User: The target is an ArnR1-like winged helix-turn-helix domain-containing protein from Candidatus Hydrogenedentes.

Target sequence: MAHNRAFVERQRDIRLEVLNRLYDQRSANAKPPSPDFVWERELLRTDCAPDEVRFALGYLAETGEIAADGCKYRITAAGIRAVERLLLDHEGD

Starting binder: SKKKKEFKKKIKIIEKIVKENEDSDDKQLKKEMKQLYKDLKELMKELENADEEDAEDLKNKIERGINHFKDVFLELIEKHGKYEALGILALLN

Reply: All structures and binding effects here are model predictions, with nothing measured in an experiment.

User: What does E75W do, in the binder's third helix?

Reply: The candidate ranks far worse, so the starting design remains the incumbent. Binder Glu75 forms a salt bridge with target Arg41, and with tryptophan there the model cannot place the binder reliably. The large ring probably makes a poor substitute for a flexible polar partner.

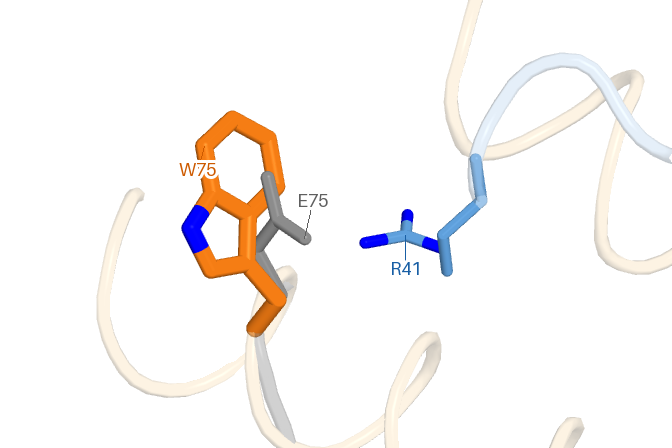
E75W overlaid on the earlier pose, with the old side chain in gray, the new one in orange and target Arg41 in blue. Throughout, dashed lines are the polar contacts of just the one model drawn; only those that persist from model to model count as bonds in the text.

User: And D57Y, earlier in that helix?

Reply: Computed binding goes up, and this becomes the incumbent. Neither the aspartate nor the tyrosine holds a steady contact with the target, and binder Gln35 loses its contact with target Lys72. The contacts do not explain the gain.

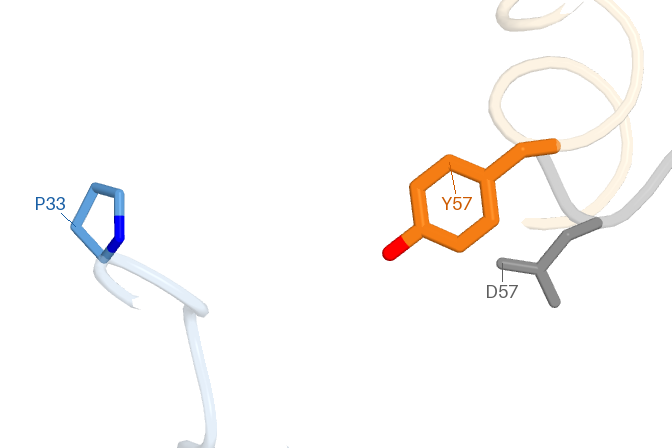
D57Y, shown with target Pro33.

User: What about V72A, also in the third helix?

Reply: It ranks better and is carried forward alongside Tyr57. Binder Val72 rests against target Arg41, whereas alanine only grazes it. The pose shifts: binder Asp39 gains packing and a hydrogen bond with target Trp39, while binder Glu32 and Gln35 leave that ring. Gln35 also gains contact with target Cys71 and loses a hydrogen bond to the backbone of target Asp69. The smaller side chain may give the helices room to settle differently.

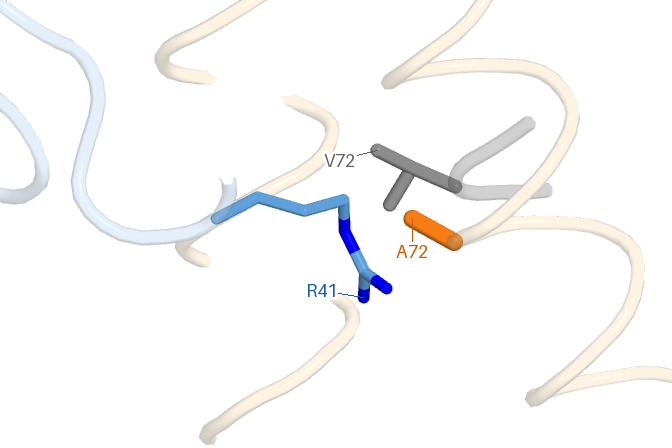
V72A, shown with target Arg41.

User: How does L43E fare, in the second helix?

Reply: Computed binding falls sharply, and the incumbent stays. Binder Leu43 lies against target Pro35 and Trp39, but glutamate finds no lasting partner. The pose moves, breaking the hydrogen bond from binder Asp39 to target Trp39, as well as one that the incumbent's Tyr57 now makes to target Gln25. A charged group seems ill suited to these largely nonpolar rings.

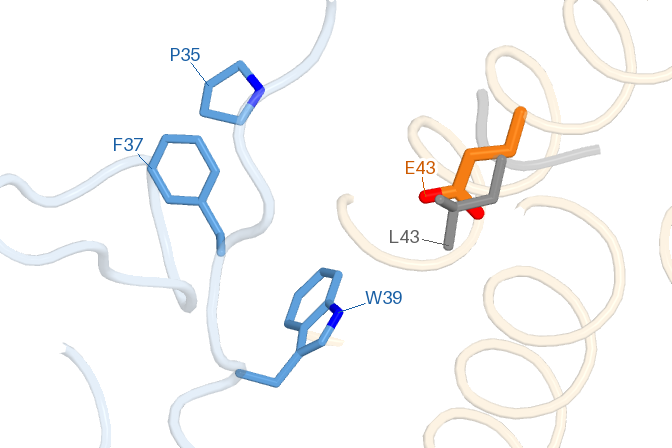
L43E, shown with target Pro35, Phe37 and Trp39.

User: What happens with E75Q?

Reply: The ranking is about level, so Glu75 is kept. The salt bridge to target Arg41 becomes a hydrogen bond. Set beside the tryptophan result, this suggests that the position needs a polar partner of suitable size more than a negative charge.

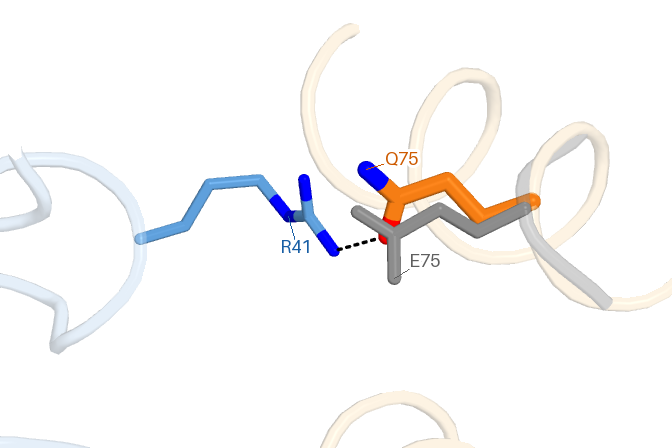
E75Q, shown with target Arg41.

User: And G65I, within the third helix?

Reply: This candidate ranks far worse and is dropped. Binder Gly65 only brushes target Trp39, and isoleucine does press against it. However, binder Leu43 loses both target Pro35 and Trp39, and binder Tyr57 loses its hydrogen bond to target Gln25. Glycine probably leaves space for the tryptophan, so filling it disrupts the surrounding fit.

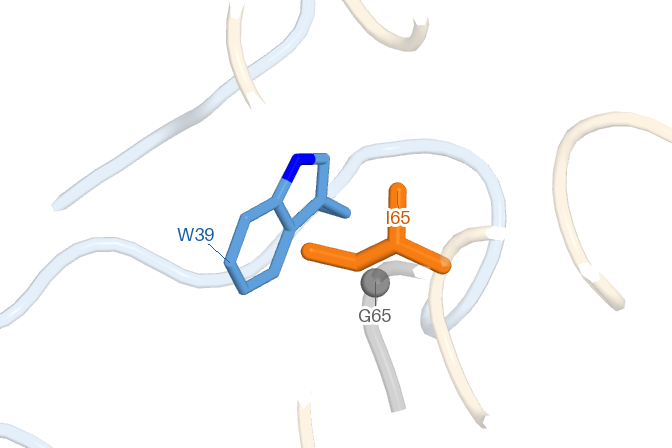
G65I, shown with target Trp39.

User: What does D71Q change?

Reply: Computed binding hardly moves, and the incumbent stands. Aspartate and glutamine at this third-helix position both lean against target Arg41. The aspartate has no salt bridge to give up, which may be why its charge is dispensable.

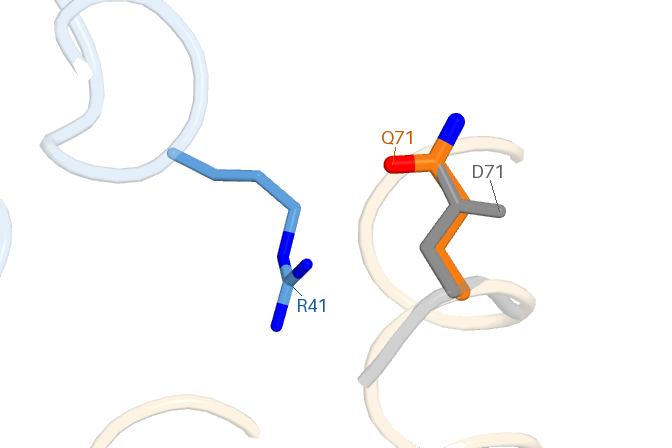
D71Q, shown with target Arg41.

User: Next door, what about A72Q?

Reply: It ranks far worse, so alanine stays. Binder Ala72 sits at the edge of contact with target Arg41, and glutamine leaves the model without a dependable binding arrangement. With alanine ahead of both valine and glutamine, limited room is the likely explanation.

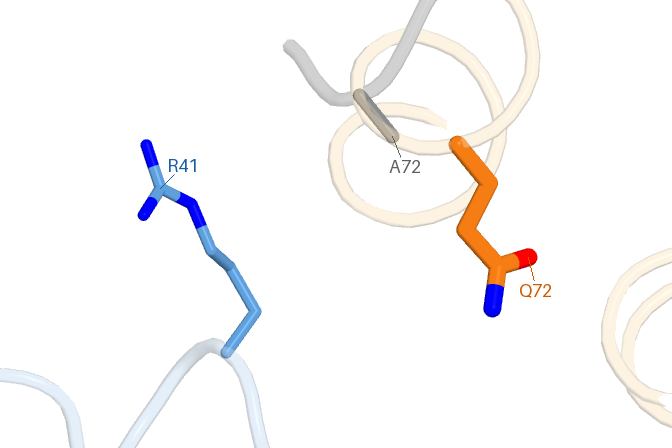
A72Q, shown with target Arg41.

User: How does E32D do, in the second helix?

Reply: Computed binding goes down, and Glu32 is retained. Aspartate keeps the salt bridge with target Arg41, but binder Lys31 loses contact with target Cys71, and binder Asp71 with target Arg41. Making the same bridge with a shorter side chain may pull its neighbours out of place.

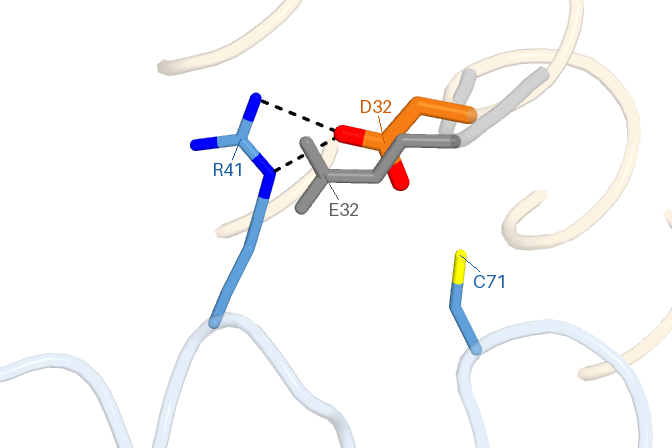
E32D, shown with target Arg41 and Cys71.

User: And E32K at the same position?

Reply: That ranks far worse, leaving the incumbent in place. Where glutamate pairs with target Arg41, lysine would bring one positive charge up to another, and no trustworthy pose emerges. Together, the mutations here suggest that both negative charge and reach matter.

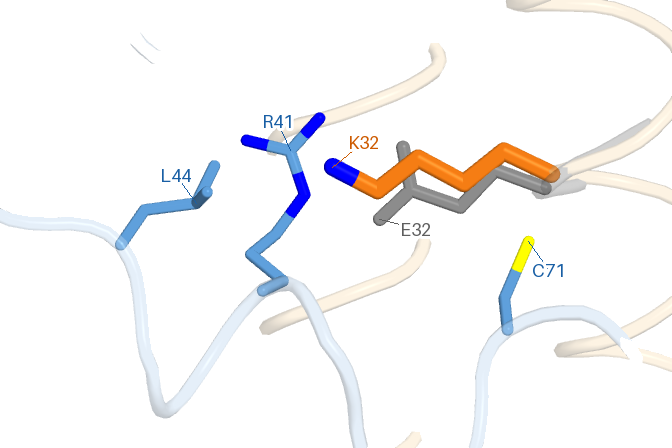
E32K overlaid on the earlier pose, with target Arg41, Leu44 and Cys71.

User: What does the reversion Y57D do?

Reply: The ranking is essentially unchanged, and Tyr57 stays. In the incumbent, the tyrosine lies against target Asn29 and Pro35, and hydrogen bonds to target Gln25, Asn29 and the Pro35 backbone. Aspartate scarcely reaches Asn29, and binder Leu43 loses target Pro35. Salt bridges also rearrange: binder Asp54 lets go of target Lys31, while binder Glu42 pairs with target Lys72 and binder Lys61 with target Glu42. These may compensate, but the tyrosine's earlier advantage is not evident in this background.

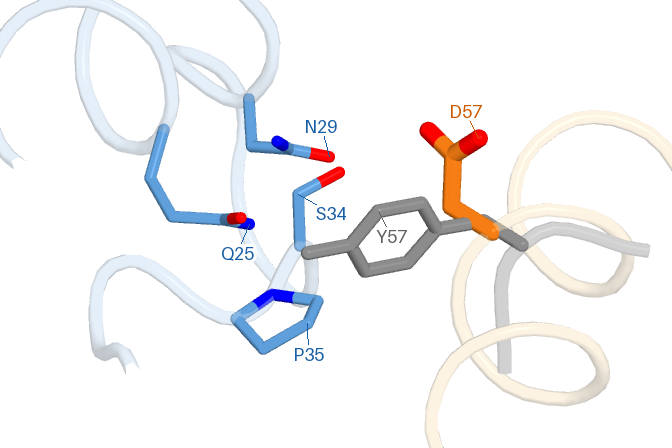
Y57D, shown with target Gln25, Asn29, Ser34 and Pro35.

User: What about D39Q, in the second helix?

Reply: Computed binding drops steeply, and the mutation is discarded. Binder Asp39 nestles against target Trp39 and Lys72, hydrogen bonding to the first and forming a salt bridge with the second. With glutamine, the binder's placement becomes uncertain. Either the lost charge or the added length could be responsible.

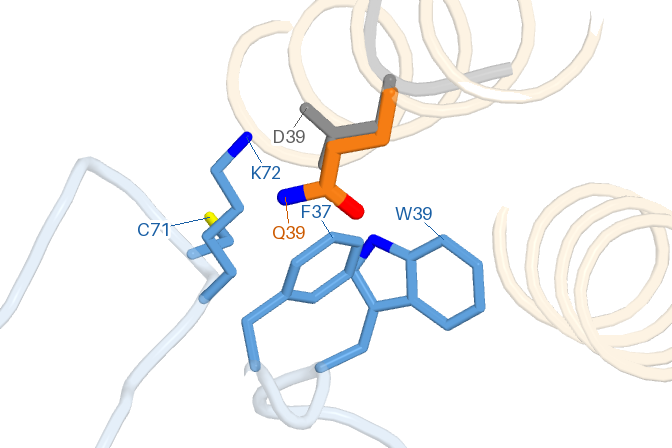
D39Q overlaid on the earlier pose, with target Phe37, Trp39, Cys71 and Lys72.

User: And D39N?

Reply: It also ranks far worse, so Asp39 remains. Again the model finds no convincing pose. Asparagine is nearly the size and shape of aspartate but cannot form the salt bridge with target Lys72, which points to charge as the important feature.

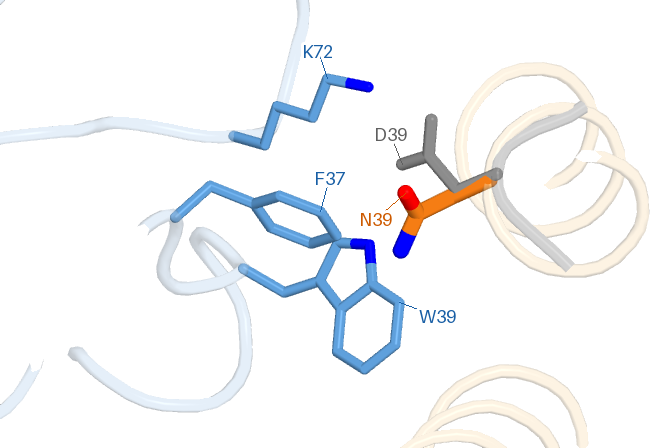
D39N overlaid on the earlier pose, with target Phe37, Trp39 and Lys72.

User: How does D51N fare, in the loop between the second and third helices?

Reply: There is little change in computed binding, and the incumbent is kept. Binder Asp51 has a salt bridge with target Lys31, while asparagine makes no steady contact. This pairing appears to add little, perhaps because water competes well for charges on loops.

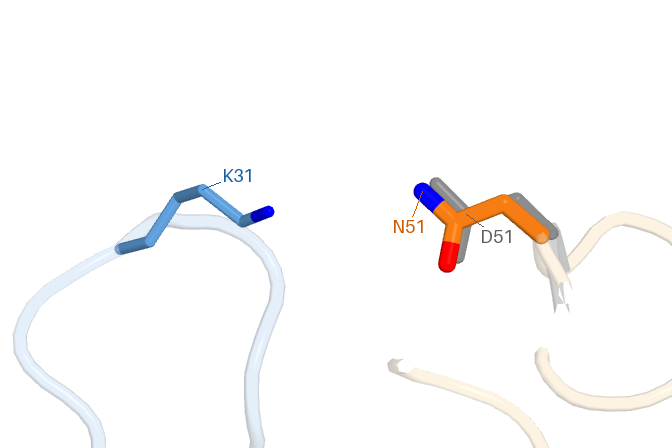
D51N, shown with target Lys31.

User: What happens with K61M, in the third helix?

Reply: The candidate ranks better and becomes the incumbent. Binder Lys61 lies along target Pro35, Phe37 and Trp39, with a hydrogen bond to the Phe37 backbone. Methionine fits against target Phe37, Val38, Trp39 and Lys72, and its own backbone hydrogen bonds to Trp39. As the pose shifts, binder Leu36 reaches target Cys71. Binder Asp39 trades its hydrogen bond to target Trp39 for one to the Cys71 backbone, and comes near the like-charged target Asp69. A flexible, uncharged chain probably suits this hydrophobic patch, especially with a target lysine alongside.

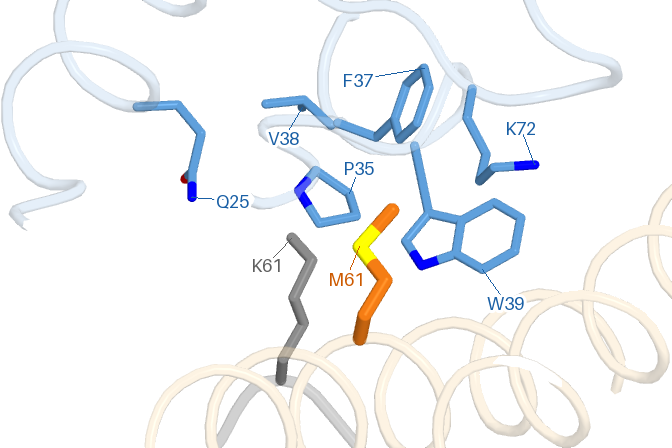
K61M, shown with target Gln25, Pro35, Phe37, Val38, Trp39 and Lys72.

User: And E46P, late in the second helix?

Reply: Computed binding goes down, so Glu46 stays. Neither residue has a steady target contact, yet binder Leu40 comes away from target Trp39, and binder Asp39 switches its hydrogen bond from the target's Cys71 backbone back to Trp39. Proline cannot donate a helical backbone hydrogen bond, so it may act indirectly by distorting the helix.

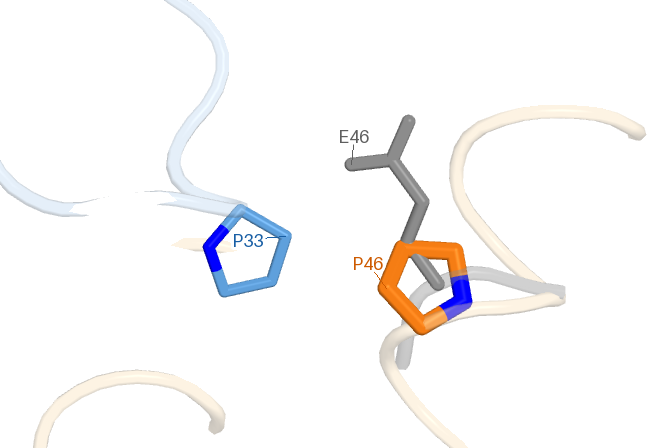
E46P with the old binder overlaid on the new pose, shown with target Pro33.

User: What does L40A do, in the same helix?

Reply: It ranks far worse and is not adopted. Binder Leu40 sits against target Trp39, and with alanine the model cannot settle on a reliable complex. Trimming the leucine likely removes hydrophobic support for that ring, and may also loosen the packing between the binder's helices.

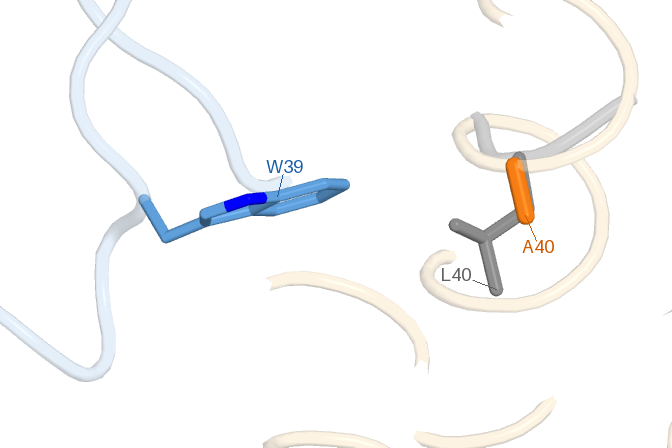
L40A overlaid on the earlier pose, with target Trp39.

User: What about H68V, in the third helix?

Reply: The two rank about equally, and His68 is retained. Histidine touches target Trp39, Arg41 and Glu42, with a hydrogen bond to the glutamate. Valine keeps Trp39 and Arg41 but gives up Glu42. Binder Glu32 and Ala72 gain packing with target Arg41, while binder Arg64 loses target Trp39. The hydrogen bond looks optional, at least with these adjustments.

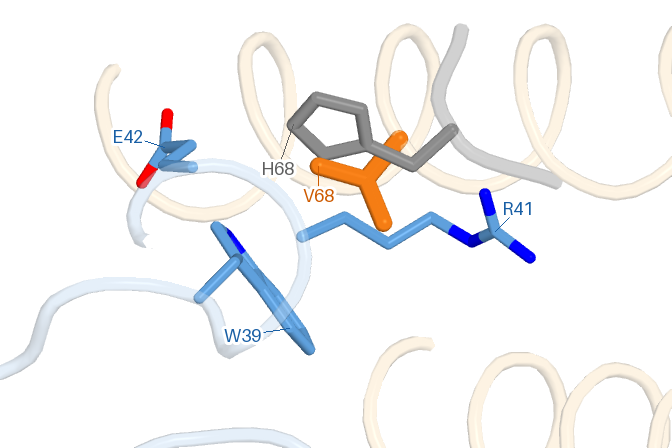
H68V, shown with target Trp39, Arg41 and Glu42.

User: And D39S?

Reply: Computed binding falls a long way, and the incumbent holds. Binder Asp39 now touches target Trp39, hydrogen bonds to the target's Cys71 backbone and keeps its salt bridge with target Lys72. Serine would remove the like-charge approach to target Asp69, but it yields no credible pose. As with glutamine and asparagine, losing the charge pairing is the likely cost.

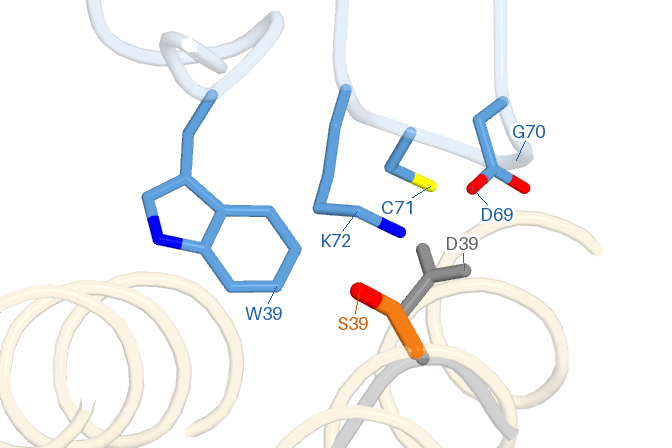
D39S overlaid on the earlier pose, with target Trp39, Asp69, Gly70, Cys71 and Lys72.

User: Which design comes out best overall?

Reply: The one carrying D57Y, V72A and K61M. It ranks far better than the start, and its interface is predicted with confidence.

Final binder: SKKKKEFKKKIKIIEKIVKENEDSDDKQLKKEMKQLYKDLKELMKELENADEEDAEYLKNMIERGINHFKDAFLELIEKHGKYEALGILALLN

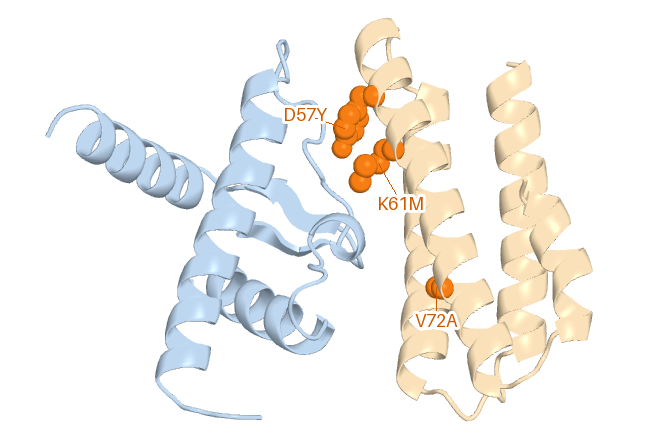
The final complex, with the target in pale blue, the binder in pale orange and the side chains that differ from the start as orange spheres.

User: What does this target want from a binder?

Reply: The predictions favor a hydrophobic cradle around target Trp39, flanked by acidic partners for target Lys72 and Arg41. Binder Leu40 and Leu43 support the tryptophan, with Leu36 also in contact, and Met61 extends the nonpolar surface over target Phe37 and Val38. That fit seems to need space too, with glycine at binder position 65 and alanine at 72.

The key charges are binder Asp39, facing target Lys72, and binder Glu32, whose length appears to suit target Arg41. Binder position 75 accepts glutamate or glutamine as another partner for that arginine. There is more freedom at binder positions 51, 68 and 71, and Tyr57 contacts the target's loop around Pro35, though its benefit is uncertain.

The predictions argue against neutralizing binder Asp39, shortening Glu32 or reversing its charge, shrinking Leu40, charging position 43, adding bulk at 65, 72 or 75, and putting proline at 46 in the second helix.